# What Does the AbiEi Antitoxin Surface Ask of a Small Helical Binder?

The target is AbiEi from Actinomycetospora, the antitoxin of a type IV toxin-antitoxin system. The binder is a 71-residue minibinder. A structure prediction model produced all the structures and outcomes below; nothing was measured, and whether any design really binds is unknown.

Target sequence: MRVELLELAAEQDQLLTREQMLRHGMTDEMIEANVAARRWVPVFHGVYALTTGELTPHARRRAALLFVRGAATLSHSSAGALWNFPGCTDEGPVHVTVPYTSSARGCEGVVVHRSRAYRYIVADADPPVTTKVRTLVDLAAEACSPREAMRILTAGAAARRVDAAELLRELTDRPPRRYGKVLLAAANLLVDGVESTLEADFSTDVLAAHGLPTGVRQVPRIVEGRRRIEDHEWELPRGTLTARLDGWRFHANRRTAHADRQRDNAAELEGRARLTFGTEEVGDACRTAALLARRMVQLGWEGELTRCAACE

Starting binder sequence: NDEEEDRELVEMLADYLAKKAIRLNMTPEEMEKYIEYWAIKLDLSDELFEYLKKLFKKFLKKYKKAKRRRR

Co-folded model of the target and the binder:
Amino acid sequence: MRVELLELAAEQDQLLTREQMLRHGMTDEMIEANVAARRWVPVFHGVYALTTGELTPHARRRAALLFVRGAATLSHSSAGALWNFPGCTDEGPVHVTVPYTSSARGCEGVVVHRSRAYRYIVADADPPVTTKVRTLVDLAAEACSPREAMRILTAGAAARRVDAAELLRELTDRPPRRYGKVLLAAANLLVDGVESTLEADFSTDVLAAHGLPTGVRQVPRIVEGRRRIEDHEWELPRGTLTARLDGWRFHANRRTAHADRQRDNAAELEGRARLTFGTEEVGDACRTAALLARRMVQLGWEGELTRCAACE
Amino acid sequence: NDEEEDRELVEMLADYLAKKAIRLNMTPEEMEKYIEYWAIKLDLSDELFEYLKKLFKKFLKKYKKAKRRRR
Repeated sequence: MRVELLELAAEQDQLLTREQMLRHGMTDEMIEANVAARRWVPVFHGVYALTTGELTPHARRRAALLFVRGAATLSHSSAGALWNFPGCTDEGPVHVTVPYTSSARGCEGVVVHRSRAYRYIVADADPPVTTKVRTLVDLAAEACSPREAMRILTAGAAARRVDAAELLRELTDRPPRRYGKVLLAAANLLVDGVESTLEADFSTDVLAAHGLPTGVRQVPRIVEGRRRIEDHEWELPRGTLTARLDGWRFHANRRTAHADRQRDNAAELEGRARLTFGTEEVGDACRTAALLARRMVQLGWEGELTRCAACE
Repeated sequence: NDEEEDRELVEMLADYLAKKAIRLNMTPEEMEKYIEYWAIKLDLSDELFEYLKKLFKKFLKKYKKAKRRRR
């Protein structure tokens, strides 16, 4: 066997395709002789292992990708096993996803899925695998019922700390074939849960722990078909201060960022000072409390910032 | 099917909102606006919105009753 072919096999977990072997000077007769001698093991049609032992899960995944040829990514339960999602094992067939236009077909041990969104769902990884977010969506979409789909989504997001905002964006931009409505609703509730936790942490760790006053919170209102709410509001001697809590690490799109800027500009024009805090700011409670207190003092607050146990 | 999916969605939502309304000690007015907010956000039909209101009241009673018994 040529050195170049041995080097290729080393890069592919000791696997070679028939086409690779023929290109490097082997014949079908040579391949058959090595299989007959039990030096090589056929794994899938046209894919051979140069070892006689049982394939590792890693090698089996690679073999399936080599079998499919062309553009392909690990997906569904096979990607779920790589991401360590609950209930996902390396038992059963290897799941791969290909571009919608691919002619690839499955075989015993390989299940092929097709996606029109292929370009957007593959993580930058070797072997190629669907993103953590997309993997969870795919797993949930394979559920036997809407209730199970919602359970898989919410449990999986918690177990592997899938970002709720990214999940919501994925479901909005690239809805699954099944359960899109219930999964989108579940993702919205996951986002709301993150915001509720952020609210609790702000109230305890930033406000109460540092002697800052509780702001007035507005009840959500539906007037003119739009909601108008402010998270926390303080009426101070020289003006009104509002603080908005935003649990999103990054805005989902430009429209969201644009709307936030418009709200900030509107508050400024109305003579209202406005601050926005996210998870990172609330998590740095001592610094955030100091910043909030400084702004309150500028607006005439006569109280004093107190130190919590964690203050430096 | 679409009907099963819609019912499961509304049931999940009603349960979540009822628990949250109790935790935040919402007034009846706050509850009404909060339910309406979610109905709009999730683009619920009028039929599903009425179903949501019905289930919310049911879950609210359930959780208020459970809270009294633990005291």

How does the starting design sit? In the model, binder helix 1 runs along target helices from Pro146 to Asp192 and Ser196. Its acidic residues face Arg147 and Lys181, while Leu9, Met12 and Leu13 cover apolar ground around Ala185 and Leu189. Binder helix 2 adds Tyr37, Trp38 and Leu42. Each candidate below changes the current lead, which at first is this design.

## Helix 1, from its first turns to the Ser196 side

Problem: Binder Glu5 touches target Pro146, Tyr179 and Val182, and hydrogen-bonds to the backbone of Val182. Leu9 packs against Lys181, Val182 and Ala185, while Arg23 has no steady contact. Does E5Q/L9I/R23L favour binding or disfavour it?

Solution: It favours it, by prediction, and all three substitutions carry forward. Gln5 and Ile9 keep their neighbours, and Gln5 also hydrogen-bonds to the backbone of Lys181. Leu23 now rests on Ser196 and Ala200. The added apolar contact may help, but the three changes cannot be separated.

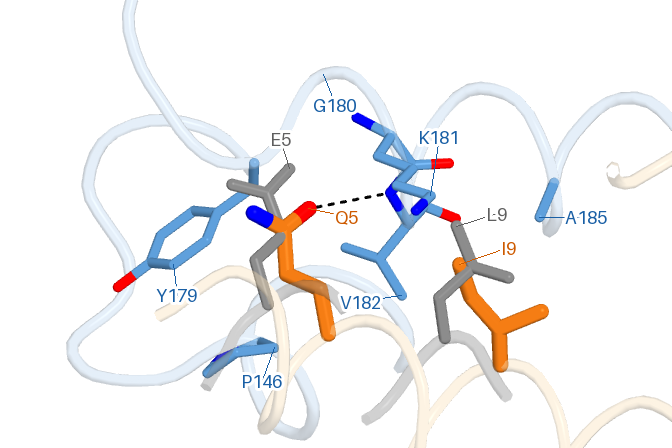
E5Q and L9I beside target residues Pro146, Tyr179, Gly180, Lys181, Val182 and Ala185, with old side chains gray, new ones orange and target residues blue. Only one of the repeated predictions is pictured each time, with dashes for its possible hydrogen bonds; the text follows the consensus of the predictions, so the two can differ.

Problem: Glu4 of the binder rests on Pro146, and Glu11 forms a salt bridge with target Arg147. If we make E4L/E11F, do we lose affinity?

Solution: No, predicted affinity is about the same, and the current lead stays. Leu4 hardly meets Pro146 and Phe11 finds no steady partner. Perhaps the loss is tolerable because binder Glu8 still offers Arg147 a negative charge.

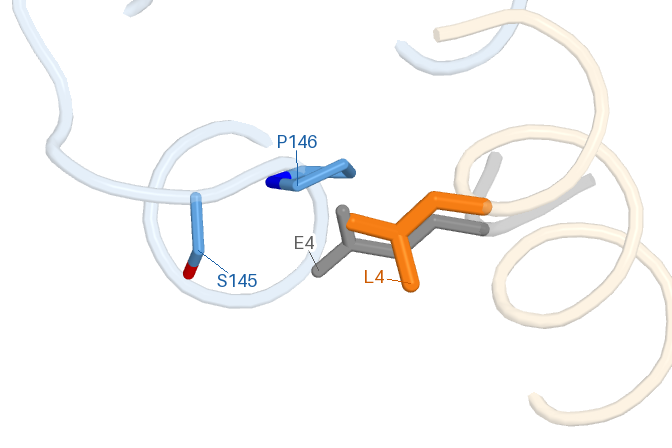
E4L beside target residues Ser145 and Pro146.

## The charged end of helix 1 and the Arg217 loop

Problem: Binder Lys20 forms salt bridges with target Asp192 and Glu230 and also contacts Ser196. Leu24 packs on Glu199, Ala200 and Arg217, and its backbone hydrogen-bonds to Arg217. How would you describe the impact of K20T/L24R on binding?

Solution: Strongly negative, most likely, so the lead is unchanged. Thr20 makes no steady contact, and Arg24 keeps only a hydrogen bond to Ser196. Binder Glu30 also loses its salt bridge with Arg217. Removing a positive charge that faces two acids is a plausible cause, though L24R may share it.

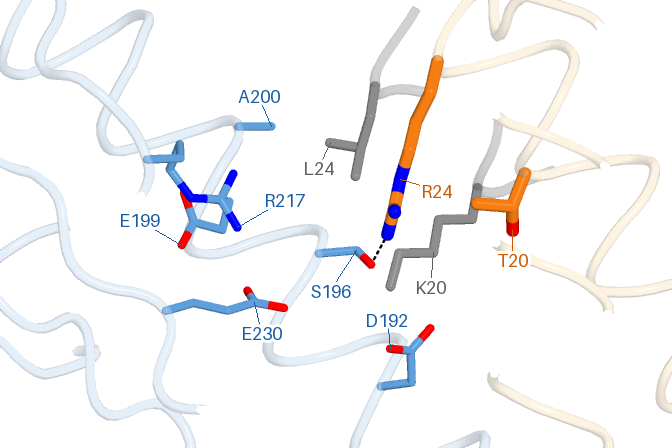
L24R and K20T beside target residues Asp192, Ser196, Glu199, Ala200, Arg217 and Glu230.

Problem: In the current lead, Asp6 pairs with target Lys181, Leu23 covers Ser196 and Ala200, and Glu30 on helix 2 pairs with Arg217. How is binding affected by D6N/L23E/E30Q?

Solution: Negatively, according to the model, and the lead stands. Asn6 still hydrogen-bonds to Lys181, but Glu23 and Gln30 have no steady contacts. Two charge pairings and an apolar contact disappear together, which probably explains the decline without singling out one substitution.

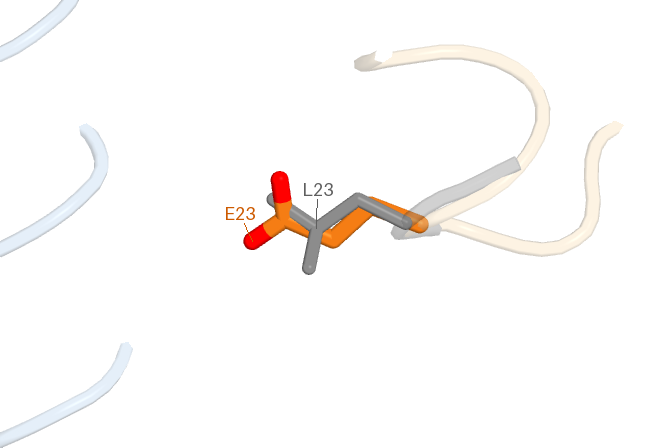
L23E, with the old binder laid onto the new pose; no target residue is close enough to be drawn.

Problem: Tyr16, midway along binder helix 1, packs on target Leu189, Asp192 and Gly193. It hydrogen-bonds to Asp192, Ser196 and the backbone of Asp192 and Gly193. Lys33 on helix 2 touches Val219. Would Y16V/K33R strengthen how the binder grips the target?

Solution: No, it is predicted to weaken the grip greatly, and the lead is kept. Val16 reaches only Leu189, while Arg33 still touches Val219. Valine is smaller and its side chain cannot hydrogen-bond, so position 16 is the likelier source of trouble.

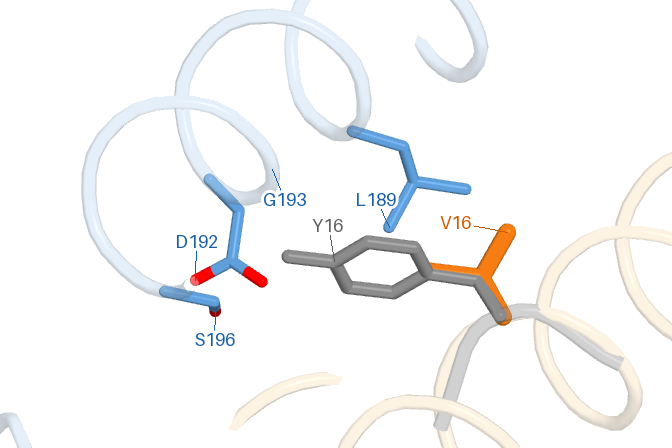
Y16V beside target residues Leu189, Asp192, Gly193 and Ser196.

Problem: Lys20 again faces Asp192, Glu230 and Ser196 on the target, with Lys33 against Val219. Does K20A/K33V favour binding or disfavour it?

Solution: It disfavours it by a wide margin in the prediction; the lead does not change. Ala20 scarcely reaches Ser196, whereas Val33 keeps its contact with Val219. The loss of lysine's charge and length again seems the likelier reason, although binder Leu24 and Tyr34 also lose Arg217.

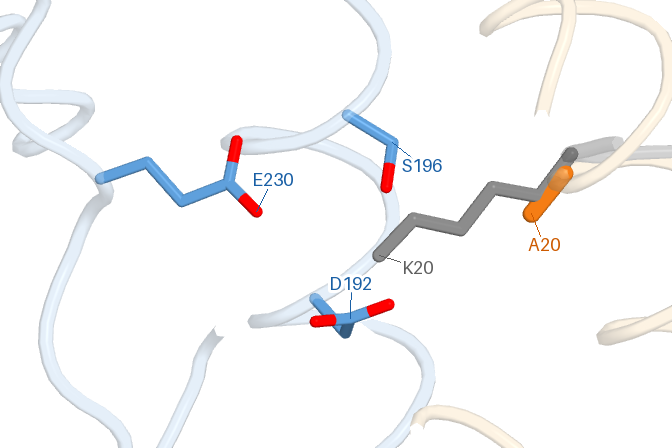
K20A beside target residues Asp192, Ser196 and Glu230.

Problem: Tyr16 holds its network around Asp192 and Ser196, and Leu24 lies against Glu199, Ala200 and Arg217. If we make Y16H/L24N, do we lose affinity?

Solution: Yes, predicted affinity falls steeply, and the lead remains. His16 keeps Leu189 and a hydrogen bond to Asp192, but Asn24 has no steady contact. Leu23 also loses its target contacts. Swapping leucine for a smaller, polar side chain may matter most, but this pair cannot prove it.

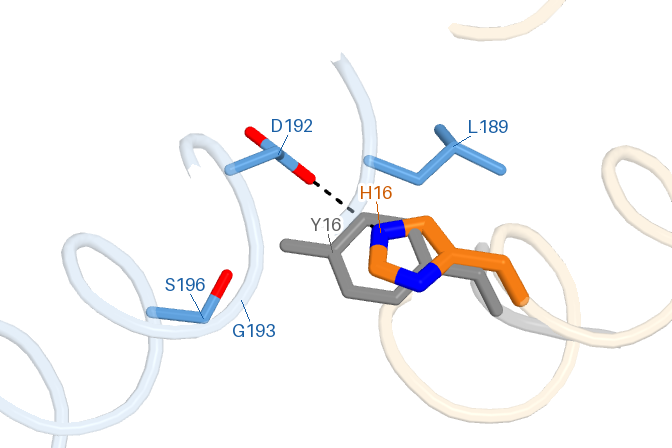
Y16H beside target residues Leu189, Asp192, Gly193 and Ser196.

## Both ends of the paired helices

Problem: Glu4 meets Pro146 at one end of helix 1, and Tyr16 combines packing with hydrogen bonds farther along. How would you describe the impact of E4Q/Y16F on binding?

Solution: Strongly negative, most likely, leaving the lead in place. Gln4 loses Pro146. Phe16 still packs on Leu189, Asp192 and Gly193, but every hydrogen bond is gone. Phenylalanine lacks tyrosine's hydroxyl, which may explain much of the fall.

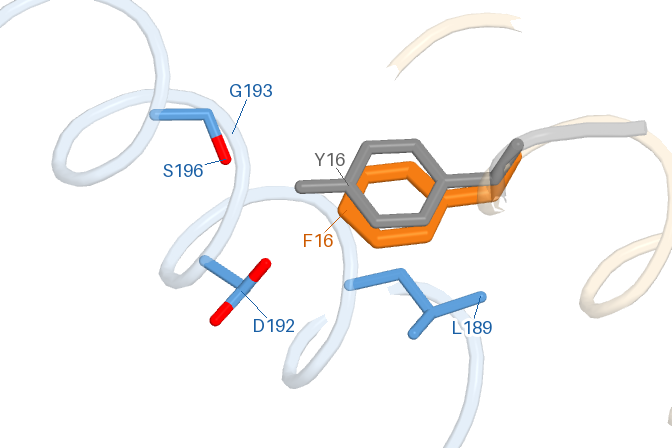
Y16F beside target residues Leu189, Asp192, Gly193 and Ser196.

Problem: Gln5 hydrogen-bonds to the backbone of Lys181 and Val182, Glu8 pairs with Arg147 and touches Met150, and Leu24 covers Glu199 and Ala200. How is binding affected by Q5W/E8Y/L24Y?

Solution: Very negatively, the model suggests, so the lead holds. It no longer places the binder with confidence, and the new contacts cannot be read. Three bulky aromatic residues may be hard to fit, but that is only a guess.

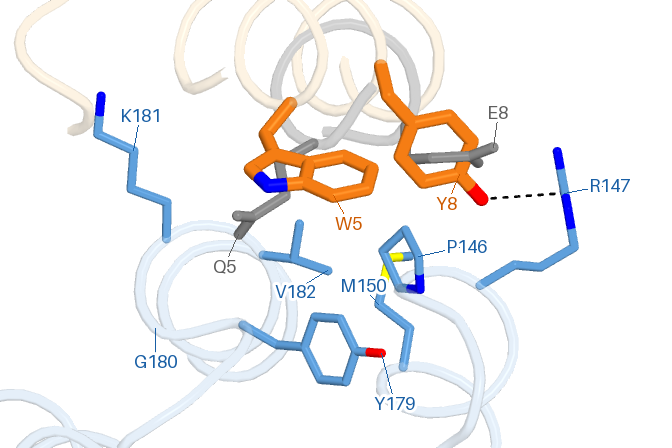
Q5W and E8Y beside target residues Pro146, Arg147, Met150, Tyr179, Gly180, Lys181 and Val182.

Problem: Glu8 and Glu11 both pair with target Arg147, while Tyr37 on helix 2 packs on Pro220, Arg221 and Ile222. Would E8R/E11K/Y37V strengthen how the binder grips the target?

Solution: No, the grip is expected to weaken severely; the lead survives. Arg8 sits near Arg147 with the same charge, and neither Lys11 nor Val37 makes steady contact. Charge repulsion is a likely contributor, alongside the lost tyrosine contacts.

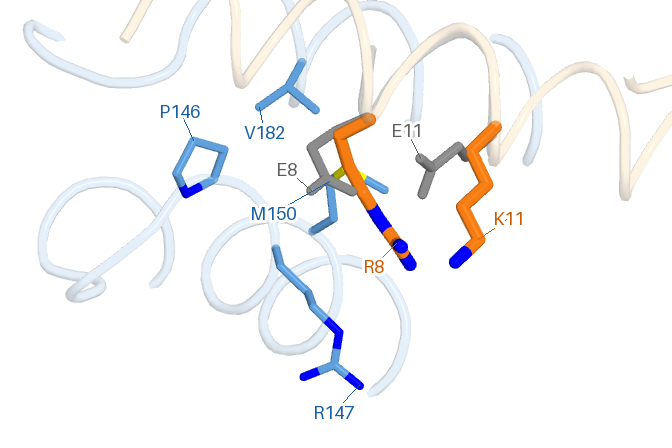
E8R and E11K beside target residues Pro146, Arg147, Met150 and Val182.

## The Asp192 contact and helix 2

Problem: Tyr16 still spans Leu189, Asp192, Gly193 and Ser196, and Leu42 on helix 2 touches only target Ala185. Does Y16H/L42F favour binding or disfavour it?

Solution: It favours it, by prediction, and both substitutions join the current lead. His16 retains Leu189 and the Asp192 hydrogen bond. Phe42 covers Ala185, Asn188 and Leu189, so its larger ring may repay what His16 gives up. Histidine is evidently tolerable here, at least beside Phe42.

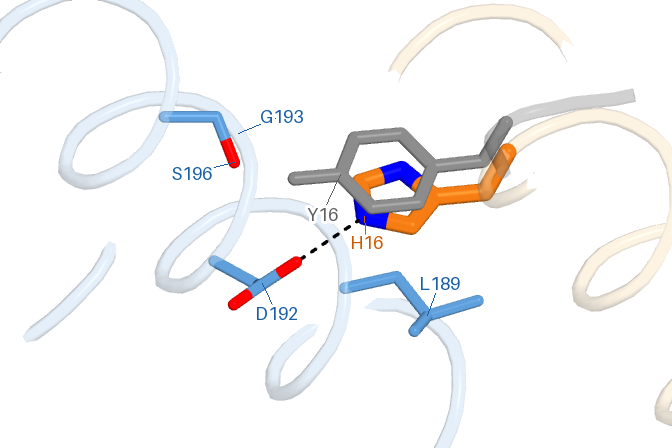
Y16H beside target residues Leu189, Asp192, Gly193 and Ser196.

Problem: His16 hydrogen-bonds to Asp192, and Glu30 packs on Arg217 and Val219 while pairing with Arg217. If we make H16R/E30Y, do we lose affinity?

Solution: Yes, predicted affinity drops sharply, and the lead stays put. Arg16 touches only Leu189. Tyr30 keeps Arg217 and Val219 and gains a hydrogen bond to target Glu230, but cannot replace glutamate's charge. The lost polar pairings at both positions may contribute.

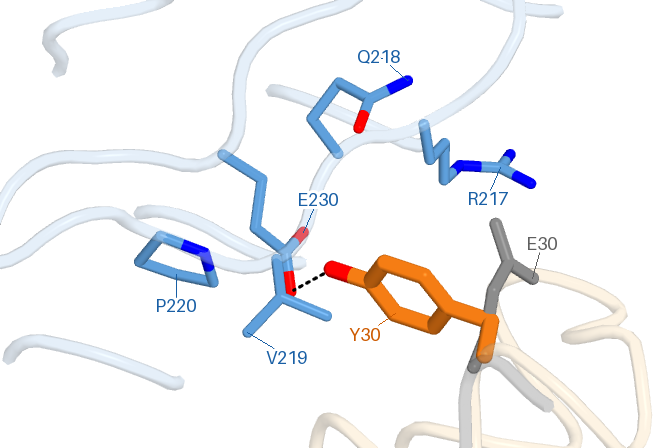
E30Y beside target residues Arg217, Gln218, Val219, Pro220 and Glu230.

## The apolar stripe of helix 1 and its borders

Problem: Glu4 touches Pro146, and Met12 packs on target Met150, Ala185, Ala186 and Leu189. How would you describe the impact of E4A/M12F on binding?

Solution: Negligible, most likely; the lead is retained. Ala4 has no steady contact, while Phe12 exchanges Ala185 for Thr154 and keeps its other neighbours. One large apolar side chain seems able to stand in for another.

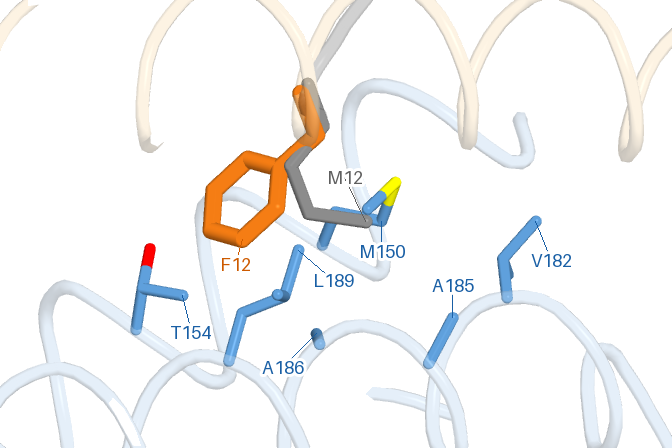
M12F beside target residues Met150, Thr154, Val182, Ala185, Ala186 and Leu189.

Problem: Ile9 packs on Lys181, Val182 and Ala185, Tyr37 covers Pro220 through Ile222 and Arg227, and Ala66 on helix 3 has no steady contact. How is binding affected by I9Q/Y37F/A66E?

Solution: Very negatively, in the model's view, so the lead is unaltered. The binder is not placed reliably, leaving no contacts to interpret. Polar glutamine may suit Val182 and Ala185 poorly, but the three substitutions are not isolated.

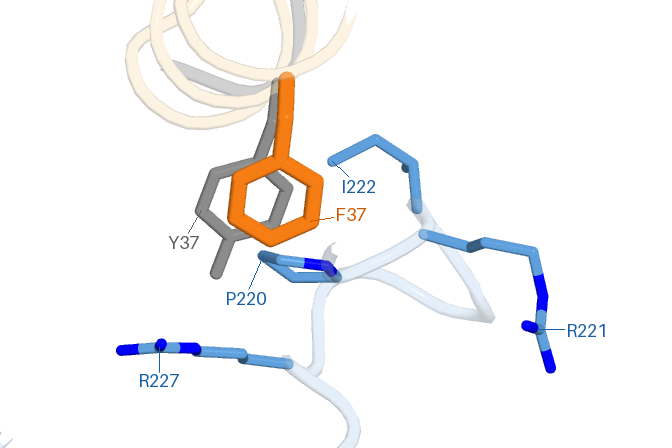
Y37F, with the variant laid onto the earlier design's pose, beside target residues Pro220, Arg221, Ile222 and Arg227.

Problem: Ile9 sits on Val182 and Ala185, Lys20 pairs with Asp192, and Leu24 packs on Glu199 and Ala200. Would I9L/K20E/L24I strengthen how the binder grips the target?

Solution: No, it is predicted to weaken the grip greatly, and the lead persists. Leu9 keeps all its neighbours. Glu20 still meets Ser196 but places a negative charge near Asp192, a likely source of repulsion. Ile24 loses Ala200 and the backbone hydrogen bond to Arg217.

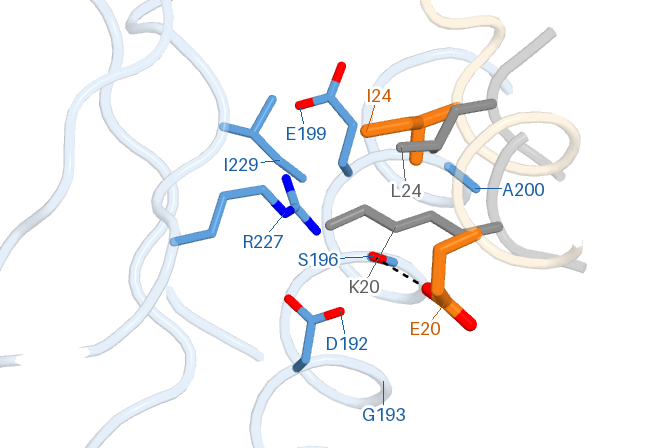
L24I and K20E beside target residues Asp192, Gly193, Ser196, Glu199, Ala200, Arg227 and Ile229.

Problem: Glu8 pairs with Arg147 and touches Met150; next to it, Ile9 packs on Lys181, Val182 and Ala185. Does E8L/I9M favour binding or disfavour it?

Solution: Neither, it seems from the prediction, and the lead is kept. Leu8 gives up the salt bridge but touches Pro146, Arg147, Met150 and Val182. Met9 keeps Lys181 and Ala185. Broader apolar contact may offset the missing charge.

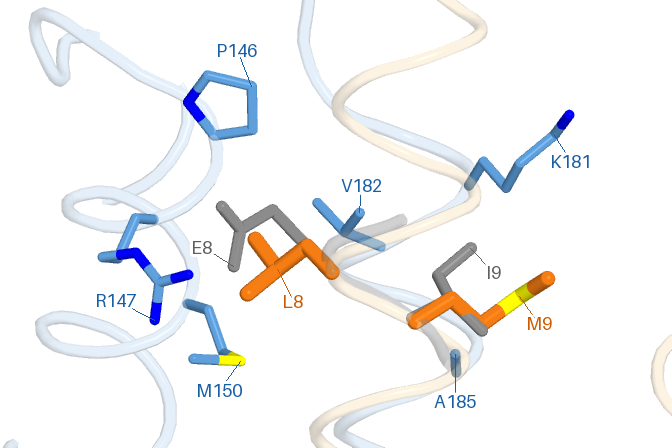
E8L and I9M beside target residues Pro146, Arg147, Met150, Lys181, Val182 and Ala185.

Problem: Ile9 rests against Lys181, Val182 and Ala185, and His16 packs on Leu189 and hydrogen-bonds to Asp192. If we make I9W/H16A, do we lose affinity?

Solution: Yes, predicted affinity falls steeply, and the lead is not replaced. With no dependable placement, the new contacts are unknown. Tryptophan may be too large for position 9, and alanine's side chain cannot hydrogen-bond to Asp192.

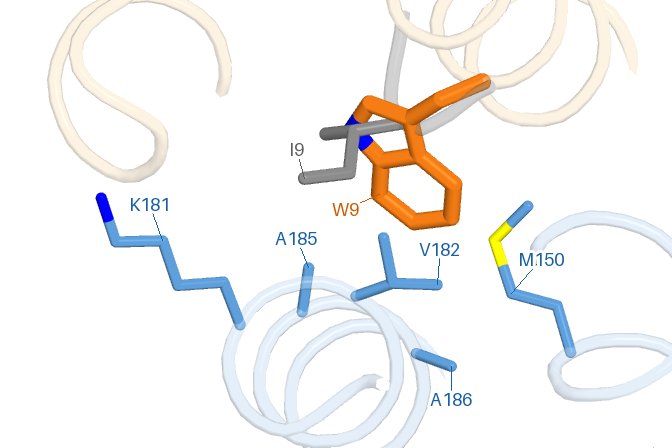
I9W beside target residues Met150, Lys181, Val182, Ala185 and Ala186.

## What this target wants from a binder

The best design overall carries E5Q/L9I/R23L/Y16H/L42F and is predicted to be far better than the start.

Final binder sequence: NDEEQDREIVEMLADHLAKKAILLNMTPEEMEKYIEYWAIKFDLSDELFEYLKKLFKKFLKKYKKAKRRRR

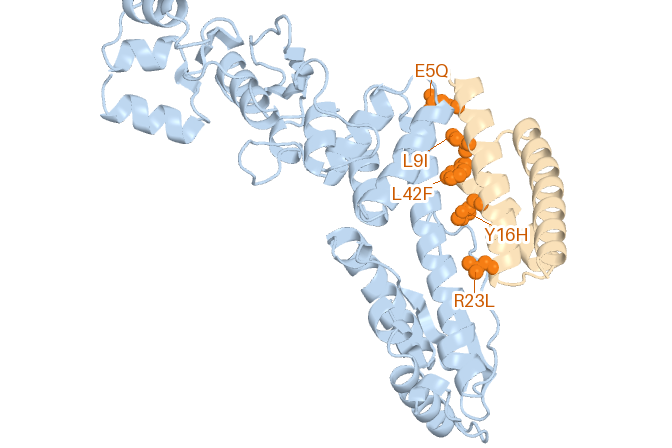
The whole final complex, target pale blue and binder pale orange, with side chains that differ from the start as orange spheres.

What do the predictions favor? Near target Asp192, they favor a lysine at binder position 20: threonine, alanine and glutamate all appear in much weaker candidates. Position 16 seems to want a side chain that packs on Leu189 and hydrogen-bonds to Asp192. Tyrosine and histidine can do both, though histidine also appears in one poor pairing; valine, phenylalanine, arginine and alanine accompany large losses.

Along the apolar stripe, position 9 suits isoleucine or methionine better than glutamine or tryptophan, and position 12 accepts methionine or phenylalanine. Leucine at 23 and phenylalanine at 42 arrive with gains, and leucine at 24 looks worth keeping. Opposite Arg147, position 8 accepts glutamate or leucine, but arginine is best avoided. Glutamate at 30 suits Arg217, and tyrosine at 37 covers the nearby loop. Position 4 looks less critical.

Most candidates combine substitutions, so these preferences remain inferences, not separately proven rules.